Client: The target is a PDZ domain-containing protein from Streptomyces sp. MZ04: MARPALGVEAVDAPGGPGALLVGVHSPGPGHTAGLVRGDVLLAFGKTRIGSAKGLAAAVAAAEPGRSVTLTVRHESGDRQFLSATPGFVT

The starting binder is a nanobody: QVQLVESGGGLVQSGDSLRLSCTASGRISSLDYMGWYRQAPGKRRELVADIDDGGGTVYADSVKGRFTISRDNTKDTVYLQMNSLKPEDTAVYYCNALSIEGPGQYWGKGTQVTVSS

Co-folded model of the target and the binder:
């Protein structure tokens, strides 16, 4: 059964909640949404992301092909909402 | 729509303290983050301090040890205590709030802080 994927690699954000992106696969849903290495993912849809495990769980529960709002904090400190459409993993 | 209103800015001397406050009002969803950004003339806007609804804080390196952010969730108000002010702290300070559920990000109109030597 196919499972949703965002196409990113993450670790726990140092010093705070969130998932720090250490890789963004190109091509991929994260790359298309505008995610870059160094972003901290704070929310996936309405689900608050506290860790890399939390991000993985939120992505796994998503419906593939359905747009999801991401809440990110960039390395600059600025926060942004992005729109991503998770893909499939077989 | 959420409105953010800042107060507490002004003109002070180097070494002085100021306390900024910012109150959110209007149609209220959960405000997951509240914080302060600043912009000096000719510079990009930068994060000063941020606080989540559970009290987790982030500070810019340039203000650590001198500034303290705090939050009163019962009043939807965020505070910035600014001690040991320096001329380089001179900027317009903007309140910011973010709701994951909204989703929405909101900005105040800013309050001027000027620190003379």
């Amino acid at each position: 059964m196919a499972r949703p994927a965002l196409g990113v690699e993450a670790v726990d954000a140092p010093g705070g909640p969130g998932a720090l992106l250490v890789g963004v696969h190109s091509p991929g849903p994260g790359h298309t949404a505008g995610l870059v290495r160094g972003d901290v993912l704070l929310a996936f849809g309405k689900t608050r992301i506290g860790s890399a495990k939390g991000l993985a769980a939120a992505v796994a529960a998503a419906e593939p092909g359905r747009s999801v709002t991401l809440t990110v904090r960039h390395e600059s400190g600025d926060r942004q909402f992005l729109s991503a459409t998770p893909g499939f993993v077989t | 729509q959420v409105q953010l209103v800042e107060s507490g800015g002004g003109l002070v001397q180097s070494g002085d303290s100021l306390r900024l406050s910012c109150t959110a009002s209007g149609r209220i969803s959960s405000l997951d983050y509240m914080g302060w950004y600043r912009q000096a003339p000719g510079k990009r806007r930068e994060l000063v301090a941020d606080i989540d609804d559970g009290g987790g804080t982030v500070y810019a390196d340039s203000v650590k040890g001198r500034f303290t952010i705090s939050r009163d969730n019962t009043k939807d108000t965020v505070y910035l205590q600014m001690n040991s002010l320096k001329p380089e702290d001179t900027a317009v300070y903007y309140c910011n709030a973010l709701s994951i559920e909204g989703p929405g990000q909101y900005w105040g109109k800013g309050t001027q802080v000027t620190v003379s030597s």

Consultant: Every structure and binding effect we discuss is a computed prediction, not a measurement.

Client: The first trial is G104->R, numbering sequentially along the chain. In the binder's CDR3 loop, G104 only grazes target F81. Is the change affinity-enhancing, affinity-reducing or affinity-neutral?

Consultant: Affinity-neutral, by prediction. The arginine also just brushes F81, so its extra length seems to find little use. Binder P103 picks up contact with target T69, but the starting design remains the current lead.

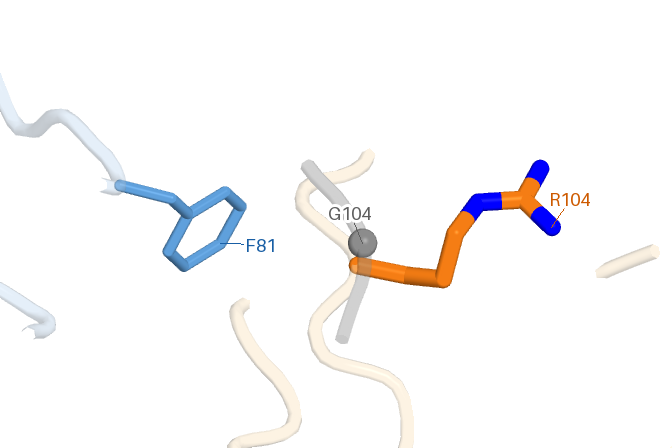
G104->R beside target F81, with the old side chain in gray, the new one in orange and the target in blue. Here and below, any dashes link polar atoms that lie close in one sampled model; some don't hold up in repeat predictions, and the text doesn't count them.

Client: In CDR3, I100 rests against target A43 and K46, and P103 against target F81. Does I100->A + P103->A do anything to binding at all?

Consultant: Yes, it is predicted to weaken it greatly, and the binder no longer has a reliable placement. Losing isoleucine's bulk and proline's rigidity could loosen the loop, though I can't divide the blame between them. Neither change is kept.

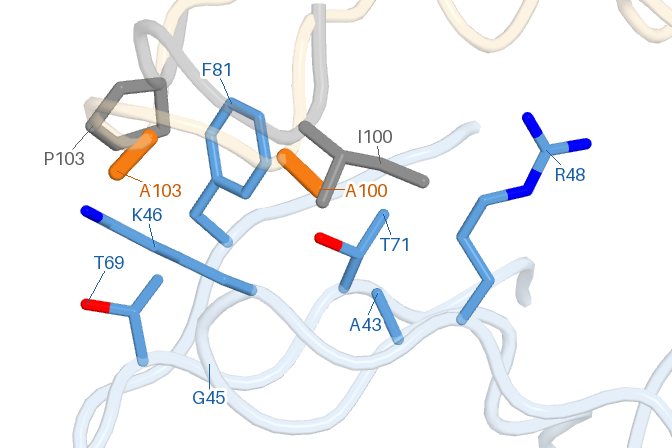
I100->A + P103->A, with nearby target residues including A43, K46 and F81.

Client: I100->Y + Q105->Y alters that same contact with target A43 and K46, along with a CDR3 glutamine that hydrogen-bonds to the backbone of target R79. Does it improve binding, or is it a liability?

Consultant: It's a serious predicted liability, so the current lead stands. No trustworthy bound arrangement emerges from which to read new contacts. The aromatic rings may be hard to accommodate, and the glutamine's hydrogen bond may be missed.

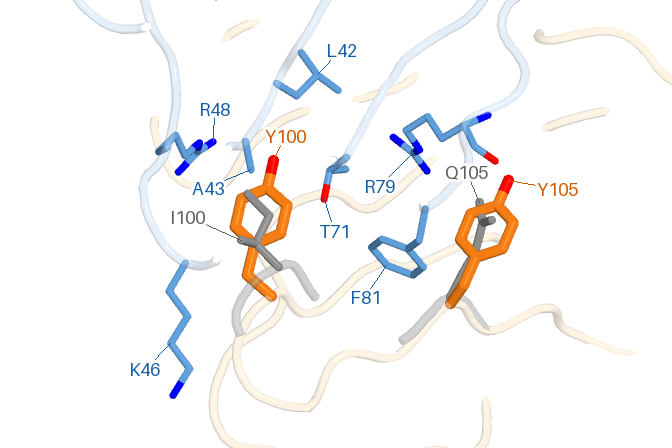
I100->Y + Q105->Y laid onto the earlier design's pose, near target A43, K46, R79 and F81.

Client: D52, in the binder's CDR2, forms a salt bridge with target R48. Is D52->G an upgrade?

Consultant: No, more of a sidegrade in the predictions, and it isn't adopted. Glycine makes no lasting target contact. Binder D32 and D53 also pair with R48 in the current lead, which may make this particular negative charge dispensable.

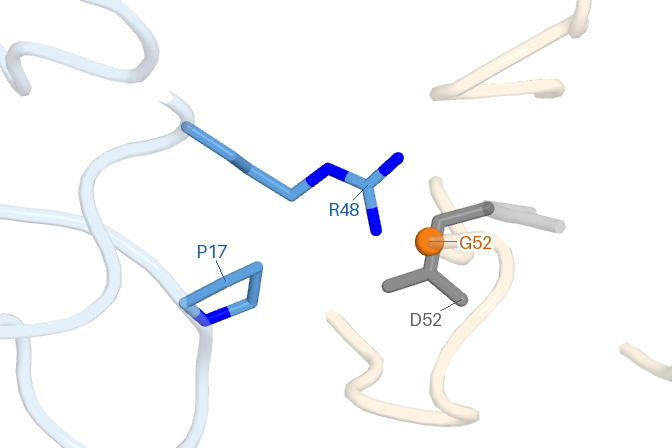
D52->G near target P17 and R48.

Client: Back in CDR3, P103 lies against target F81, while G104 hardly reaches it. What is the expected binding outcome of P103->E + G104->R?

Consultant: Probably improved binding, and this becomes the current lead. Binder E103 forms a salt bridge with target K46 and both hydrogen-bonds to and rests against target T69, while R104 still only skims F81. Elsewhere, binder E101 gains a backbone hydrogen bond to K46, and binder Q105 settles against target R79.

Since G104->R alone makes little difference, the glutamate is the likelier cause, offering polar partners something proline cannot. A contribution from the pairing remains possible.

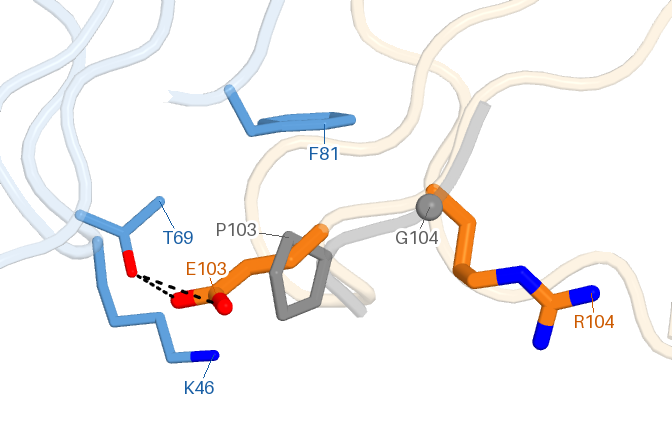
P103->E + G104->R with target K46, T69 and F81.

Client: T57 in CDR2 lightly touches target loop residues G15 and G16. We are deciding what to keep, so should T57->L bind worse than the current lead?

Consultant: No, it is expected to bind about the same, and threonine stays. Leucine merely grazes G15, and those glycines probably offer little surface to bury it against. A salt bridge appears between binder framework R45 and target D78, without a clear overall benefit.

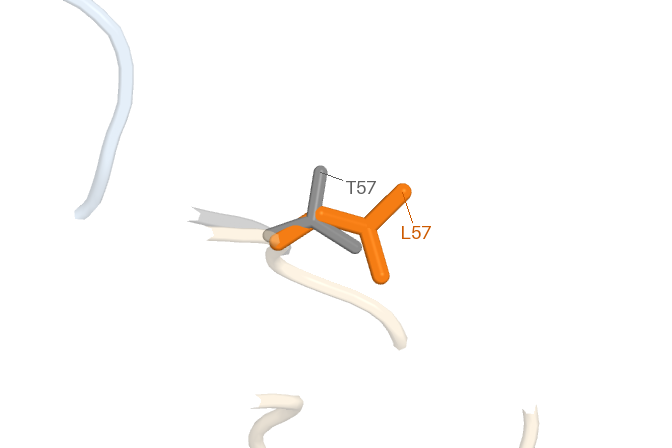
T57->L, with no target residue close enough to be drawn.

Client: In the current lead, binder I100 sits against target A43, K46 and R48. How would you categorise I100->Y by itself?

Consultant: Strongly affinity-reducing, as modelled, so isoleucine stays. Tyrosine keeps A43 and reaches target T71, but gives up K46 and R48. Target K46 also loses its backbone hydrogen bond with binder E101 and its salt bridge with binder E103. I infer that the ring fits poorly where a compact, branched side chain fits well, and disturbs the neighbouring loop.

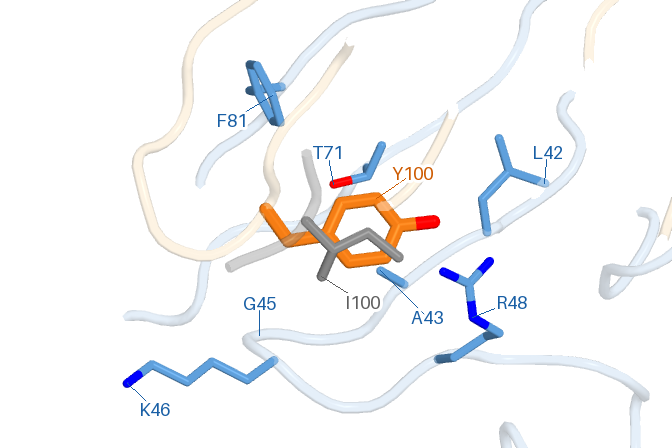
I100->Y among target residues including A43, K46, R48 and T71.

Client: D32 in CDR1 makes a salt bridge with target R48, and L98 in CDR3 nestles against target T71, R79 and F81. Does D32->S + L98->P affect binding at all?

Consultant: Yes, it weakens predicted binding sharply, leaving no dependable pose, and both changes are dropped. Serine removes a charge, while proline removes leucine's reach and restricts the backbone. Either could matter, and this trial doesn't separate them.

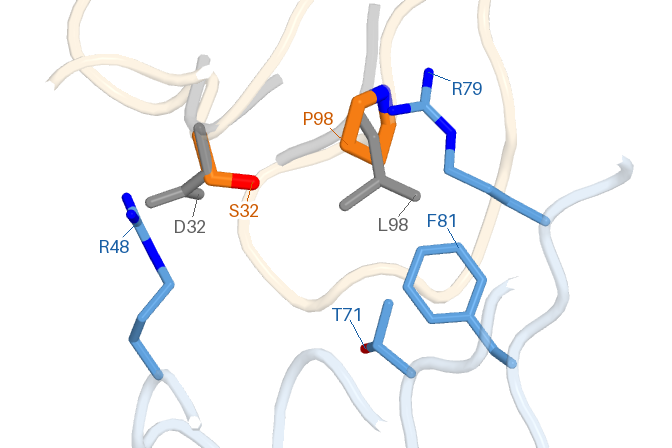
D32->S + L98->P laid onto the earlier design's pose, with target R48, T71, R79 and F81.

Client: M34 in CDR1 has no consistent contact with the target. Does M34->V improve binding, or is it a liability?

Consultant: Neither; it's computed to be neutral, and it isn't kept. Valine just brushes target R79. Target K46 trades its salt bridge with binder E103 for one with binder E101, suggesting that either glutamate can serve that lysine.

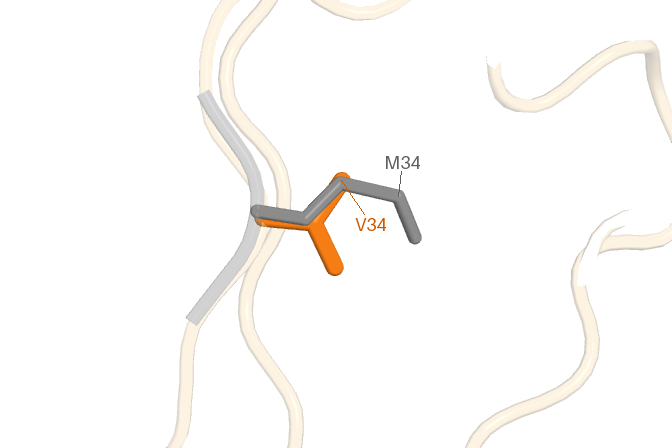
M34->V, with no target residue near enough to show.

Client: In the current lead's CDR2, D52 only skims target P17 and R48, and G56 has no stable contact. Is D52->N + G56->S an upgrade?

Consultant: No, a predicted sidegrade, so the current lead holds. Asparagine makes glancing contact with P17, and serine rests against that same proline. This small addition at a target loop seems to count for little, as does the lost charge.

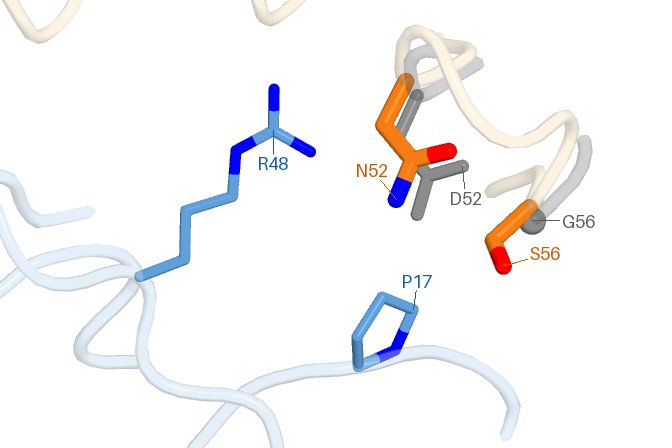
D52->N + G56->S beside target P17 and R48.

Client: Y33 in CDR1 leans on target L42 in the current lead. What outcome is expected from Y33->F?

Consultant: Probably improved binding, and the change is carried into the current lead. Phenylalanine keeps L42 and also lies against target R48 and R79, while binder R45 gains a salt bridge with target D78.

The only chemical difference is the missing hydroxyl, so the plain ring may sit more comfortably between the leucine and the arginines' hydrocarbon stems. The R45 bridge also appears with the neutral T57->L, so it is unlikely to explain the gain alone.

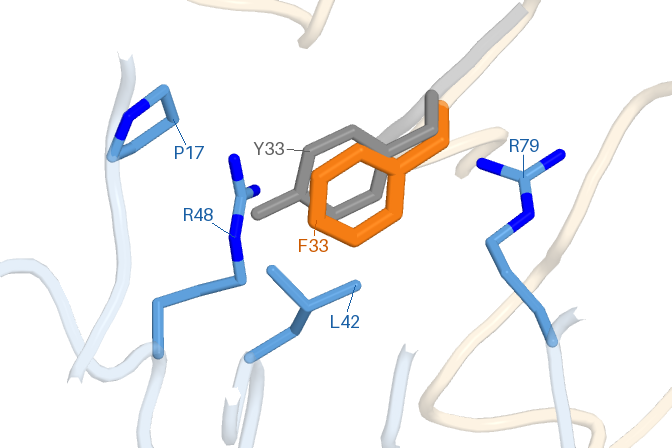
Y33->F with target P17, L42, R48 and R79.

Client: Binder D52 now pairs with target R48 again, while G102 in CDR3 has no regular partner. Should D52->N + G102->L bind worse than the current lead?

Consultant: No, the prediction is about the same, and neither change goes forward. Asparagine loses the salt bridge and only grazes target P17 and R48, while leucine finds nothing to hold. Binder E103 gains contact with target F81, and binder L47 loses contact with target G77. Once again, the charge at binder position 52 looks optional.

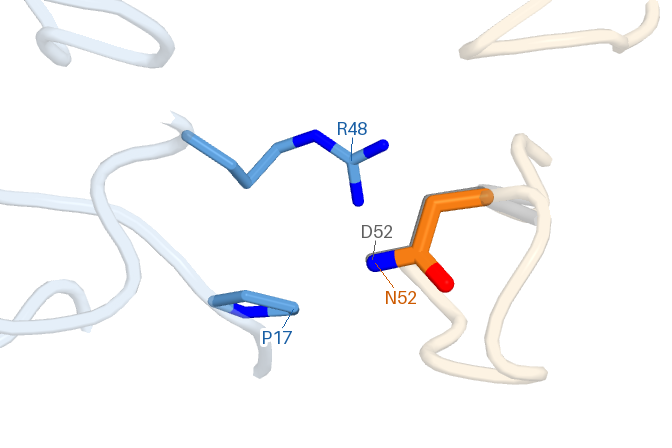
D52->N next to target P17 and R48.

Client: With F33 in place, binder M34 still makes no lasting target contact. Which category does M34->V fall into on this background?

Consultant: Affinity-neutral in the predictions, so methionine stays. Valine doesn't engage the target either. Binder E101 gains contact with target K46, while binder F33 loses its contact with target R79, and these indirect shifts may be minor or offsetting.

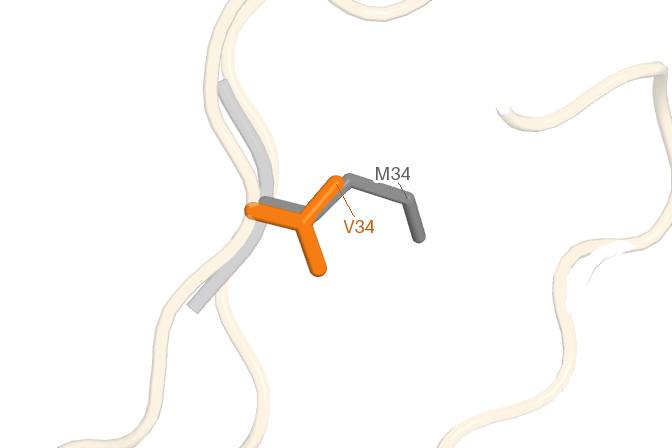
M34->V, with no target residue within drawing range.

Client: Neither S30 in CDR1 nor G56 in CDR2 touches the target consistently. Does S30->D + G56->S do anything to binding?

Consultant: Not really, it's modelled as neutral and is set aside. The aspartate finds no partner, the new serine again meets target P17, and binder E101 rests against target K46. Those extra contacts seem too modest to matter.

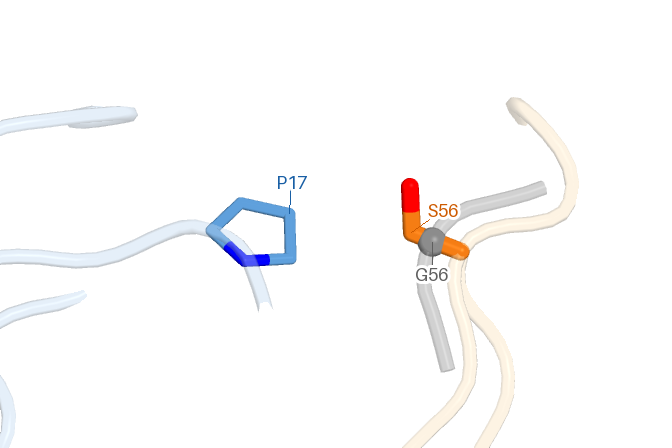
G56->S beside target P17.

Client: And S30->D alone, at that same unengaged binder position: an improvement or a liability?

Consultant: Neither; predicted binding is about the same, and the current lead is unchanged. The aspartate still has no steady contact. Although this target patch is rich in positive side chains, a negative charge probably needs to sit beside one to help.

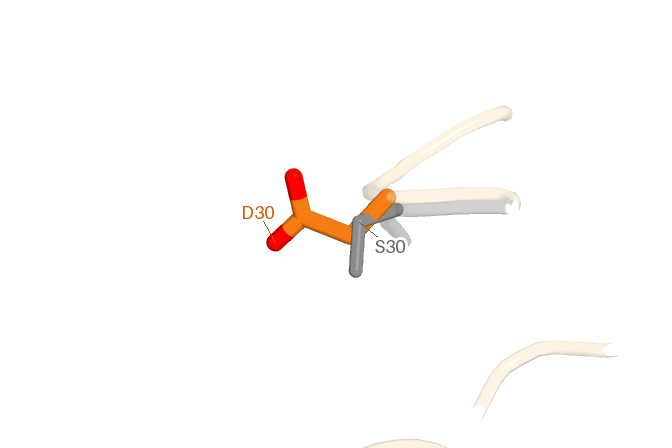
S30->D, with no target residue close enough to appear.

Client: In CDR2, D53 forms a salt bridge with target R48, and G56 has no settled contact. Is D53->S + G56->S an upgrade?

Consultant: No, it is expected to be a sidegrade, and it isn't adopted. Binder S53 has no lasting contact, S56 lies against target P17, and binder D32 also loses its bridge to R48. The contacts don't fully explain why this costs so little, though binder D52 may cover for the losses.

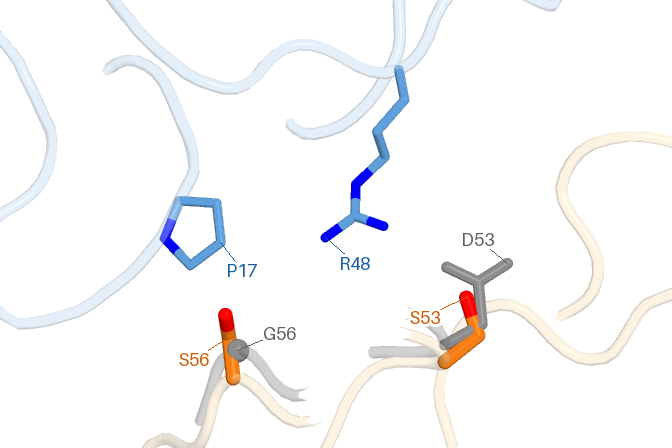
D53->S + G56->S with target P17 and R48.

Client: Which design comes out best overall?

Consultant: The one carrying Y33->F + P103->E + G104->R. It is predicted to bind far better than the start, with a confidently modelled interface.

Its sequence is: QVQLVESGGGLVQSGDSLRLSCTASGRISSLDFMGWYRQAPGKRRELVADIDDGGGTVYADSVKGRFTISRDNTKDTVYLQMNSLKPEDTAVYYCNALSIEGERQYWGKGTQVTVSS

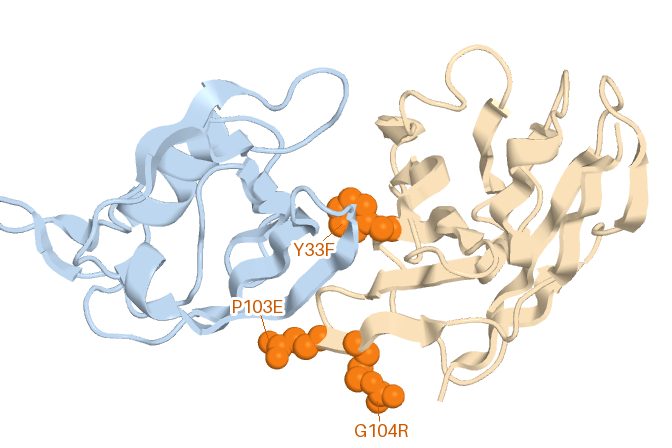
The whole final complex, with the target in pale blue, the binder in pale orange and the side chains that differ from the start as orange spheres.

Client: So what does this target want from a binder?

Consultant: The predictions favor closely fitting nonpolar side chains against its strands. That means phenylalanine at binder position 33 against target L42, R48 and R79, leucine at 98 against target T71, R79 and F81, and isoleucine at 100 against target A43 and K46.

Around these, they favor well-placed polar partners. Glutamate at binder position 103 hydrogen-bonds to target T69, although its bridge to target K46 is absent from the final design. Binder D32, D52 and D53 surround target R48, with some apparent redundancy. Binder D50, N96 and Q105 hold target R79, while framework Y37, L47 and R45 engage target G77 and D78, though no trial isolates these.

The predictions argue against tyrosine at binder position 100, and against the combinations that trim I100 and P103 to alanine or replace L98 with proline while removing D32's charge. They show little gain from the changes tried at binder positions 30, 34, 56, 57 and 102. What they favor is preserving the fit of CDR3, keeping a plain aromatic ring at 33, and placing polar groups where the target has a partner within reach.